# Fitting a nanobody to a helical face of an MmcQ/YjbR protein

How can a binder cover a hydrophobic patch that is bordered by charge? The site considered here, on an MmcQ/YjbR family DNA-binding protein from Paracoccaceae, sets leucines and alanines among glutamates, aspartates and a few basic residues. Excluding water suits the nonpolar groups, but any polar group buried with them needs a new partner.

Target: MTRAEVNALCAAHPGAAVSEPFGEGHEVWKVGGKIFAIVGASTGAVSVKTEAIETAELLIEAGVATRAPYLHRSWVALPLHADPDELRHRIEASYRLIRASLPRRVQADLPPL

Starting nanobody (VHH): QVKLEESGGGLVQAGGSLRLSCAASGRTFSIQITGWFRQTPGKERELVAAIWSDDGSTHYADSVKGRFTISRDNAKSTVYLQMNSLKPEDTAVYYCAAYGYLRSGLYWGPGTQVTVSS

Backbone model:
Amino acid sequence: MTRAEVNALCAAHPGAAVSEPFGEGHEVWKVGGKIFAIVGASTGAVSVKTEAIETAELLIEAGVATRAPYLHRSWVALPLHADPDELRHRIEASYRLIRASLPRRVQADLPPL
Amino acid sequence: QVKLEESGGGLVQAGGSLRLSCAASGRTFSIQITGWFRQTPGKERELVAAIWSDDGSTHYADSVKGRFTISRDNAKSTVYLQMNSLKPEDTAVYYCAAYGYLRSGLYWGPGTQVTVSS
Repeated sequence: MTRAEVNALCAAHPGAAVSEPFGEGHEVWKVGGKIFAIVGASTGAVSVKTEAIETAELLIEAGVATRAPYLHRSWVALPLHADPDELRHRIEASYRLIRASLPRRVQADLPPL
Repeated sequence: QVKLEESGGGLVQAGGSLRLSCAASGRTFSIQITGWFRQTPGKERELVAAIWSDDGSTHYADSVKGRFTISRDNAKSTVYLQMNSLKPEDTAVYYCAAYGYLRSGLYWGPGTQVTVSS
């Protein structure tokens, strides 16, 4: 997928908001104030949270993803040229994990899933 | 949904061999990657070996390279872990795990105990 397509995919999630806190070339996507995806122009990858360190380890070892730099070990970076179905799947999974981690009142104020 | 069940664990002397099996049932066509993890008490689970369903590519942890072999039998929807030259430090609960299109996380088996005595 192109960077523009991946950003559009992130934007389609209810309550998703974007910023560029590190300047141009990195889109940081948040829901309820917490990051669920980081799109890096220079890396050609999207960083997303997985359910567990074990999920991340399996994806990295199998060559699907790489270690997401500077993030917890449960995060992975998928190249933008990865299978589009896998990209959509991992972005959606990260969004749901982060949304579910928010305080109940914050979740209630978000657009419905 | 996918169900996984391990078998083949047990007690073995150091230097011995065991073969673990992971039988998958349900929507097994959705499995992309199957892996073996192990866990000792008080430690995190660690990935031991993984195999791709499509081309059979394999990956191994450095601690088991040359001693363990992961393989599959697609007709039986079963993945195997052949463990040779076993050491006491290989003692752990071994878990089969599967990754695929239908779930964001891993499907897990209940685990099988492997005990290597000196």

All structures and changes in binding described here are computed, not measured. Residues are numbered sequentially along each chain, without an antibody scheme, and every substitution is in the binder.

## F29S/G100A

Can the F29S/G100A variant out-bind the starting design? Yes, it is predicted to, by a wide margin. The starting design has no reliable pose, and neither S29 in CDR1 nor A100 in CDR3 keeps in contact with the target, so contacts do not explain the gain. Alanine might restrain the loop more than glycine does, but neither substitution is tested alone. Both enter the running best.

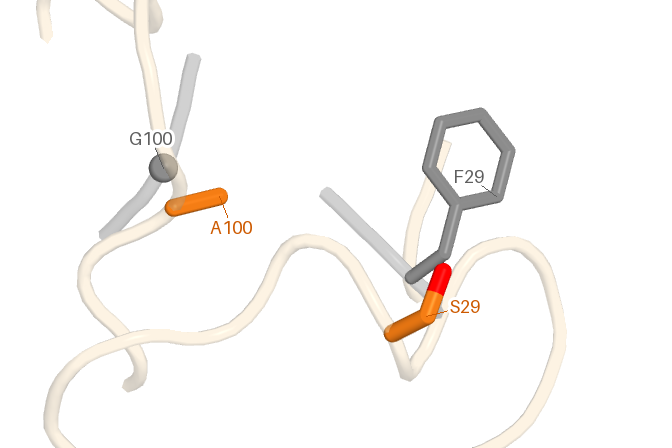
F29S/G100A, with old side chains gray and new ones orange; target residues, blue in close-ups, are too distant to appear here. These views use one predicted model apiece and draw its polar contacts as dashes; only those that persist from model to model count as bonds in the text.

## S104G/G105R

Does S104G/G105R show enhanced affinity over the running best? No, predicted affinity is greatly diminished. In CDR3, S104 makes backbone hydrogen bonds to target H89 and R90, while G105 grazes target E51 and T55. The variant cannot be placed reliably. Added flexibility at 104 or added bulk at 105 could be responsible.

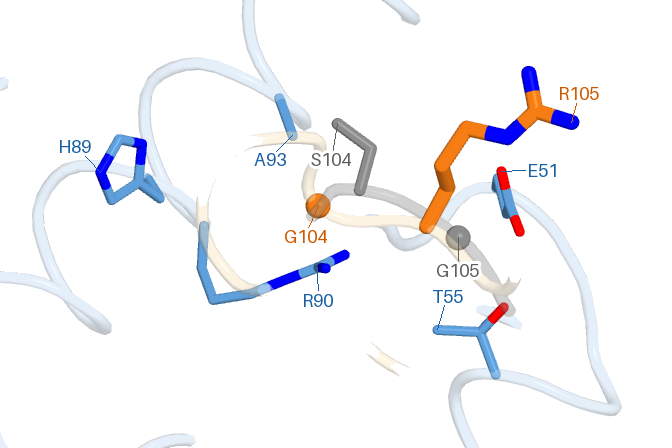
S104G/G105R with target E51, T55, H89, R90 and A93.

## G35W/G105K

What is the binding verdict on G35W/G105K? Unfavorable: much weaker predicted binding. G35 in CDR1 lies just within reach of target L58, as G105 does of target E51 and T55. With large side chains at both positions, no dependable pose emerges, which suggests that at least one lacks room.

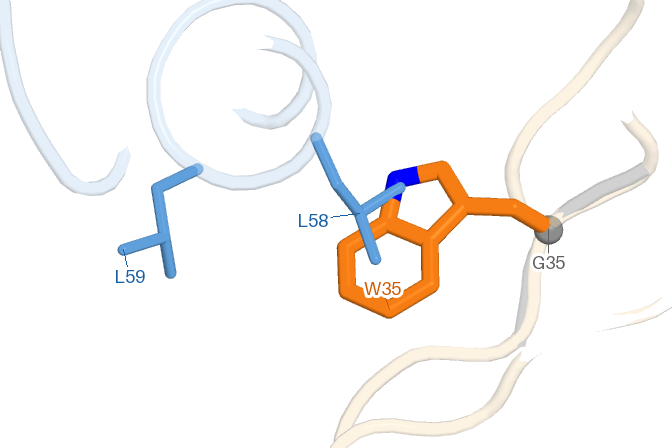
G35W laid onto the earlier pose, with target L58 and L59.

## H59F/Y99I

Should we worry that H59F/Y99I might wreck binding? Yes, binding is predicted to worsen sharply. H59 in CDR2 rests against target E61 and hydrogen-bonds to it. Y99 in CDR3 lies against target L59 and hydrogen-bonds to target E86 and R90. Neither new side chain can make such bonds, which may explain why the variant has no clear pose.

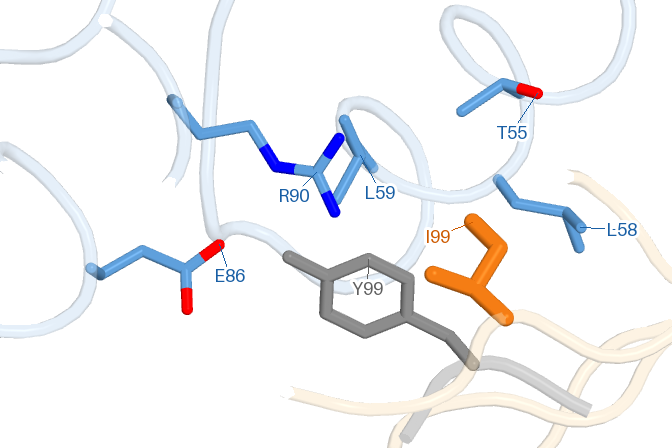
Y99I with target T55, L58, L59, E86 and R90.

## Y99W/L102N

Is Y99W/L102N a neutral change for binding? No, it is predicted to be highly detrimental. Tryptophan keeps position 99 aromatic but is larger and lacks the hydroxyl. Asparagine replaces a CDR3 leucine that lies along target D85, E86 and H89. The pose becomes uncertain, and the two effects cannot be separated.

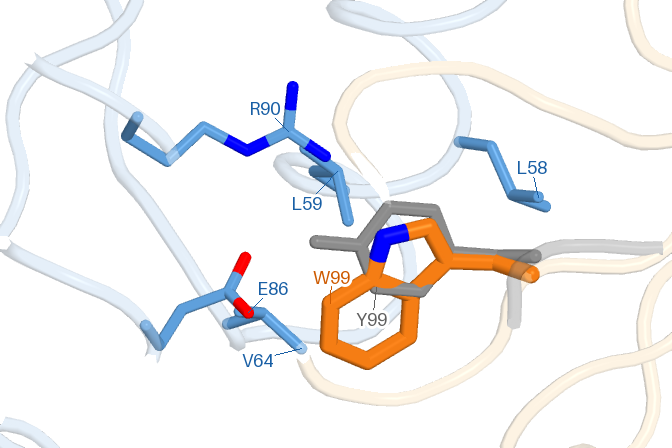
Y99W with target L58, L59, V64, E86 and R90.

## A50L

Can A50L out-bind the running best? Yes, it is predicted to. A50 in CDR2 only brushes target L58, whereas leucine settles against L58, E61 and A62. Binder F37 and Y99 also gain contact with target L58. Binder L47 loses its contact there, W52 leaves target V64, and Y99 loses its bond to target R90. Fuller coverage of the hydrophobic patch apparently outweighs these losses, and A50L is carried forward.

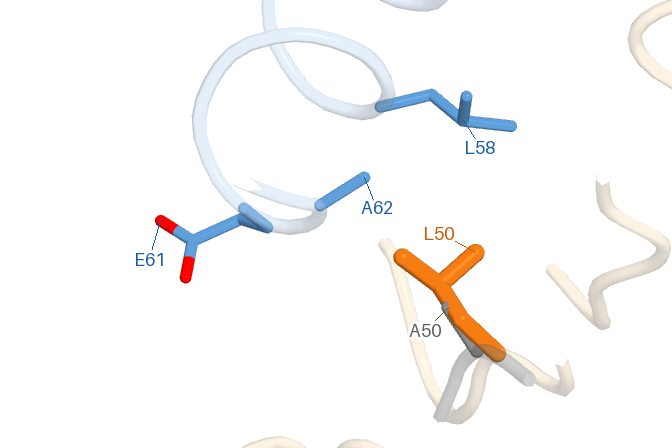
A50L with target L58, E61 and A62.

## Y101D

Does Y101D enhance affinity over the running best? No, computed affinity falls steeply. Y101 in CDR3 hydrogen-bonds to target D83 and leans on target E86. The variant has no trustworthy pose. Aspartate removes the ring and brings negative charge toward an acidic cluster, so lost packing and repulsion are both plausible causes.

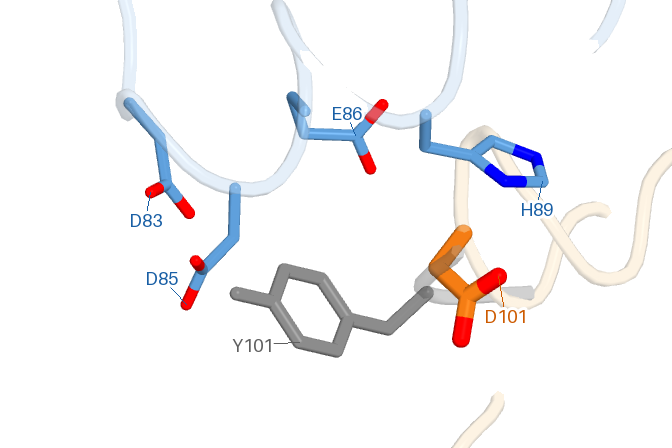
Y101D laid onto the earlier pose, with target D83, D85, E86 and H89.

## Y99I/R103Y

What is the verdict on Y99I/R103Y? Unfavorable: modelled binding is far weaker. Y99 now covers target L58 and L59 while bonding to target E86, and R103 in CDR3 makes backbone hydrogen bonds to target H89 and R90. No convincing pose remains. Isoleucine cannot fill tyrosine's polar role, though R103Y may also disturb the loop.

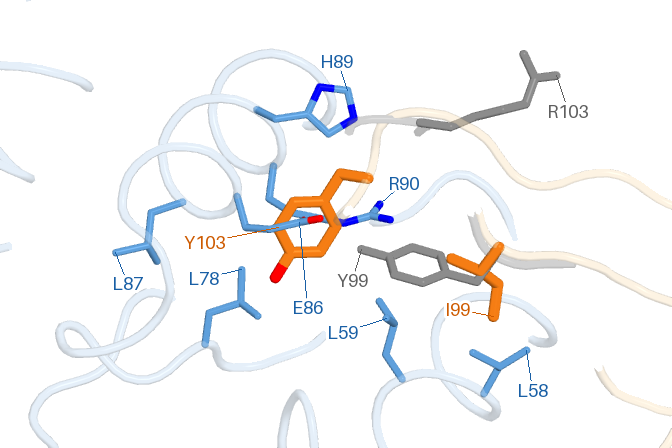
Y99I/R103Y laid onto the earlier pose, with target residues including L58, L59, E86, H89 and R90.

## W52E/L102E

Is there reason to fear that W52E/L102E harms binding? Yes, binding is expected to be much worse. W52 in CDR2 rests on target A62, which glutamate scarcely reaches. L102 lies against target D85, E86 and H89, with backbone bonds to the last two, but E102 only skims H89. Binder L47 also loses contact with target E57, and binder H59 and R103 lose bonds to target E61 and R90, respectively. This broad loosening cannot be assigned to either substitution alone.

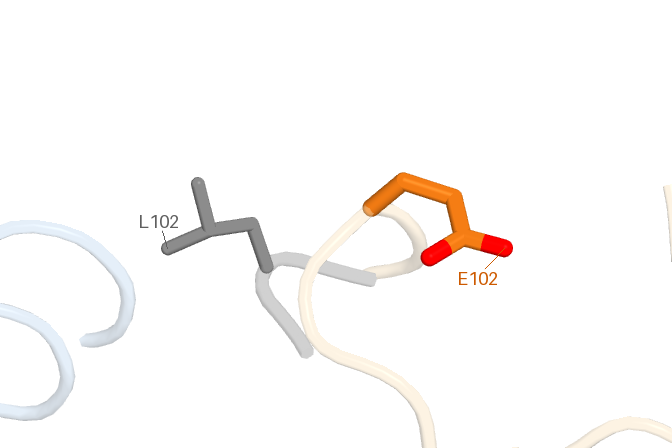
L102E, with the old binder laid onto the new pose and no target residue near enough to draw.

## L102E/R103S

Is L102E/R103S neutral for binding? No, it is strongly detrimental in the prediction. E102 again keeps only a glancing contact with target H89. S103 retains the backbone bond to target H89 but not to R90. Binder Y101 gains a backbone bond to target H89 as S104 loses one, suggesting that CDR3 shifts unfavorably along the helix.

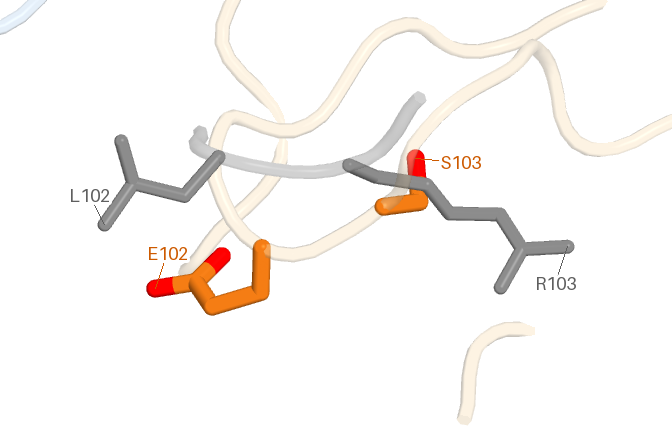
L102E/R103S, with the old binder laid onto the new pose and no target residue in range.

## L50A/Y101R

Can L50A/Y101R out-bind the running best? No, it is predicted to fall far short. R101 exchanges tyrosine's contacts with target D83 and E86 for a salt bridge to target D85. Alanine at 50 again hardly reaches target L58, which loses binder F37 and Y99 but regains L47. Y99 also re-engages target R90. The salt bridge seemingly cannot repay the loss of leucine and tyrosine together.

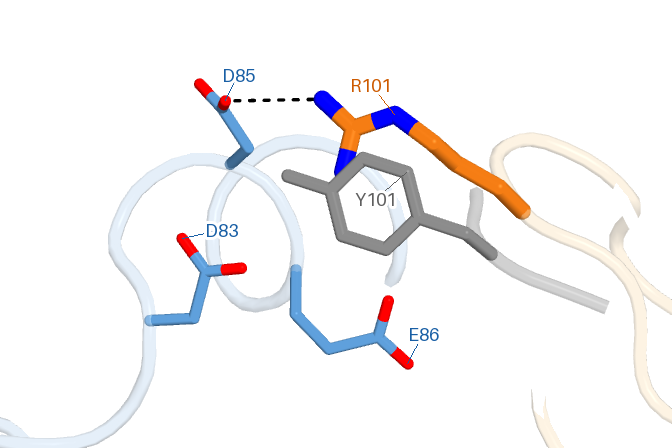
Y101R with target D83, D85 and E86.

## Y99R/L102K

Does Y99R/L102K show enhanced affinity? No, modelled affinity is much diminished. R99 preserves the packing against target L58 and L59 and forms a salt bridge with target E86, but it sits near the like charge of target R90. K102 retains only a faint contact with target H89. Binder Y101 loses target D83 and E86, and R103 loses its bond to target R90. Repulsion and a loosened loop may both contribute.

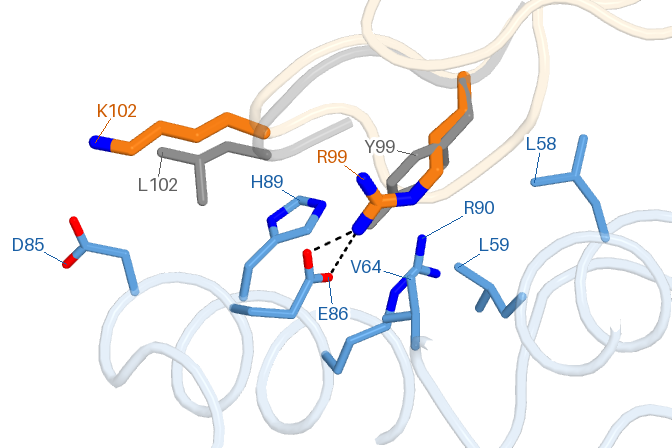
Y99R/L102K with target L58, L59, V64, D85, E86, H89 and R90.

## R103E/L106Y

What is the binding verdict on R103E/L106Y? Unfavorable: a large predicted loss. L106 in CDR3 fits against target E54, T55 and L58, where tyrosine may be too bulky. R103E reverses a charge in the segment that makes backbone bonds to target H89 and R90. With no reliable pose for the variant, either explanation remains possible.

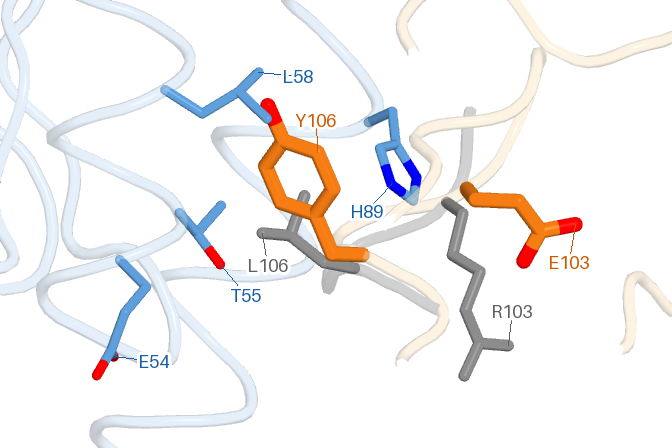
R103E/L106Y laid onto the earlier pose, with target E54, T55, L58 and H89.

## L50K/Y101F

Should we worry about L50K/Y101F? Yes, binding is predicted to deteriorate badly. The nanobody adopts a different pose: K50 contacts target F22 and bonds to the backbone of F22 and E24, while F101 meets target I38, Y70 and L71. A charge beside target L58, or the missing hydroxyl near target D83, plausibly disfavors the earlier site.

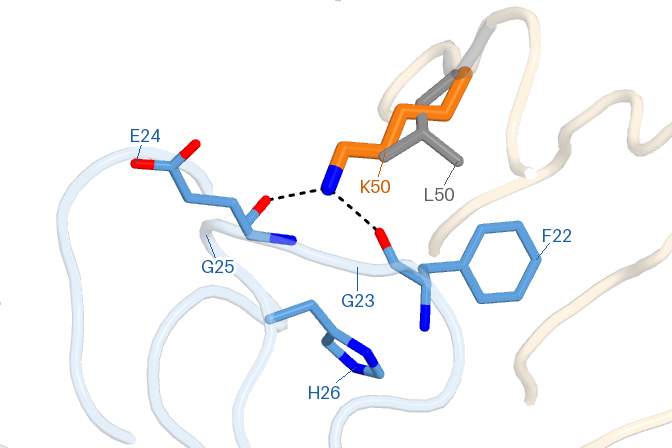
L50K, with the old binder laid onto the new pose beside target F22, G23, E24, G25 and H26.

## Y99R/L102S

Is Y99R/L102S a neutral change? No, it is computed to be very detrimental to binding. Arginine replaces the ring beside target L58 and L59, serine shortens the side chain beside target D85, E86 and H89, and the pose is unresolved. Repulsion from target R90 is again possible, although this pair does not isolate it.

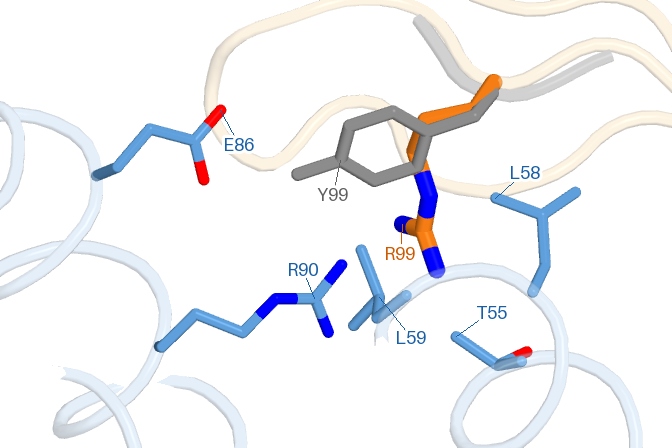
Y99R laid onto the earlier pose, with target T55, L58, L59, E86 and R90.

## W52Y

Can W52Y out-bind the running best? No, its predicted binding falls well short. Tryptophan rests against target A62, and tyrosine leaves the complex without a credible pose. That small contact does not explain so large an effect from swapping one aromatic residue for another.

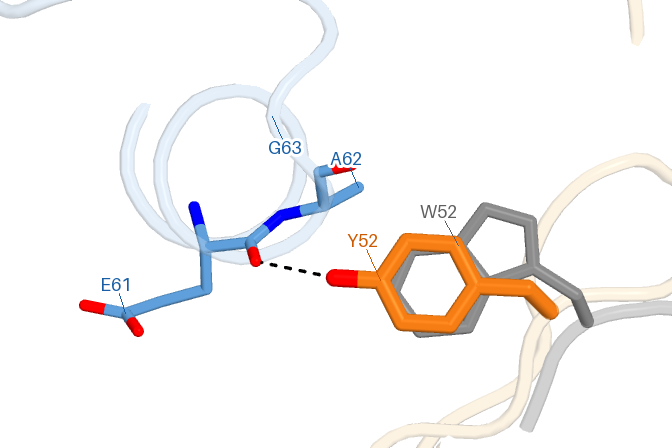
W52Y with target E61, A62 and G63.

## Y99D

Does Y99D improve affinity over the running best? No, expected affinity drops greatly. Aspartate is probably too short and polar to cover target L58 and L59, and it brings a like charge toward target E86, tyrosine's hydrogen-bond partner. No stable placement is found with any confidence. This single substitution shows that position 99 matters in its own right.

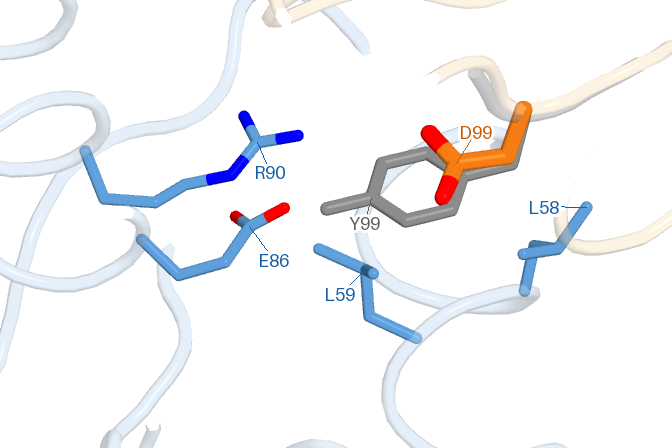
Y99D laid onto the earlier pose, with target L58, L59, E86 and R90.

## W52E/S104T

What is the verdict on W52E/S104T? Favorable: stronger predicted binding. E52 maintains tryptophan's contact with target A62. T104 keeps the backbone bonds to target H89 and R90 and adds a hydrogen bond to H89. Binder I33 gains target A62, while Y99 recovers its bond to target R90 and leaves target L58. Threonine may anchor CDR3 better, but the credit belongs to the pair, and both are carried forward.

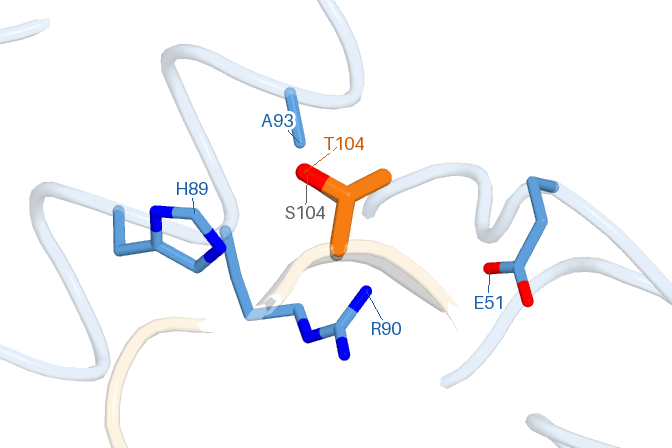
S104T with target E51, H89, R90 and A93.

## Q32K/L102D

Should we worry that Q32K/L102D might wreck binding? No, it is predicted to enhance it. Q32 in CDR1 grazes target E86 and L102 lies along target D85, E86 and H89, yet neither replacement contacts the target steadily. Elsewhere, framework R45 gains a salt bridge with target E54, H59 meets target A62, and Y99 regains target L58. Binder I33 and E52 leave target A62, and H59 loses a bond to target E61. The benefit may come indirectly from this resettling, and both substitutions are kept.

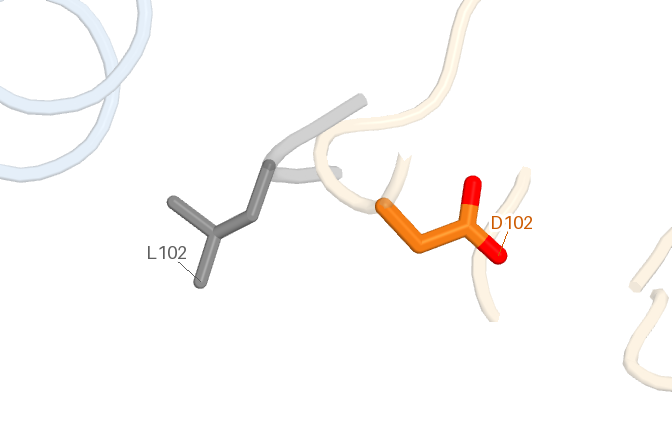
L102D, with the old binder laid onto the new pose and no target residue close enough to show.

## F29S/Q32K/A50L/W52E/G100A/L102D/S104T

This combination is the overall best, with a confidently modelled interface and far stronger predicted binding than the start.

Final nanobody: QVKLEESGGGLVQAGGSLRLSCAASGRTSSIKITGWFRQTPGKERELVALIESDDGSTHYADSVKGRFTISRDNAKSTVYLQMNSLKPEDTAVYYCAAYAYDRTGLYWGPGTQVTVSS

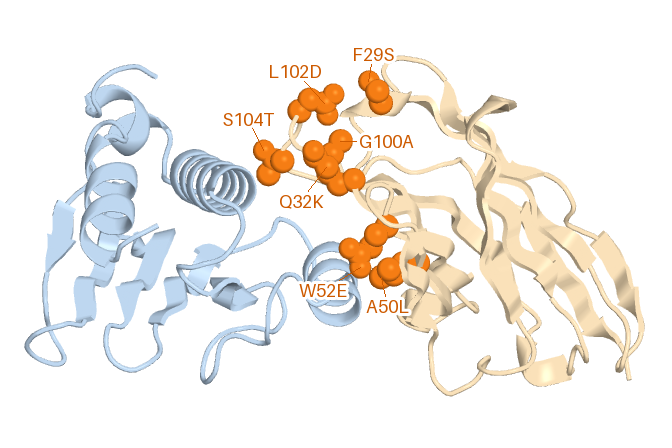
The whole final complex, with the target pale blue, the binder pale orange and side chains that differ from the start as orange spheres.

## What this target wants from a binder

The predictions favor a nonpolar cover over target L58, supplied by binder I33, F37, L50, Y99 and L106. Leucine in place of alanine at 50 is the only gain traced to a single substitution. Nearby, binder L47 and H59 rest against target E61, and W108 against target E54. Framework E44 and R45 pair with the opposite charges of target R73 and E54.

Along the target helix bearing E86, H89 and R90, the favored side chains combine packing with hydrogen bonding. Binder Y99 reaches both the target leucines and the E86 and R90 pair, while Y101 lies across target D85, E86 and H89 and bonds to E86. Compact T104 ends up against target A93 and L97. Positions 52 and 102 can accept acidic residues in some combinations, so an existing contact is not necessarily an essential one.

The predictions argue most directly against aspartate at 99 or 101 and tyrosine at 52. Paired substitutions also caution, less conclusively, against other replacements of Y99 or Y101, lysine at 50, replacing R103, and added bulk at 35, 105 or 106.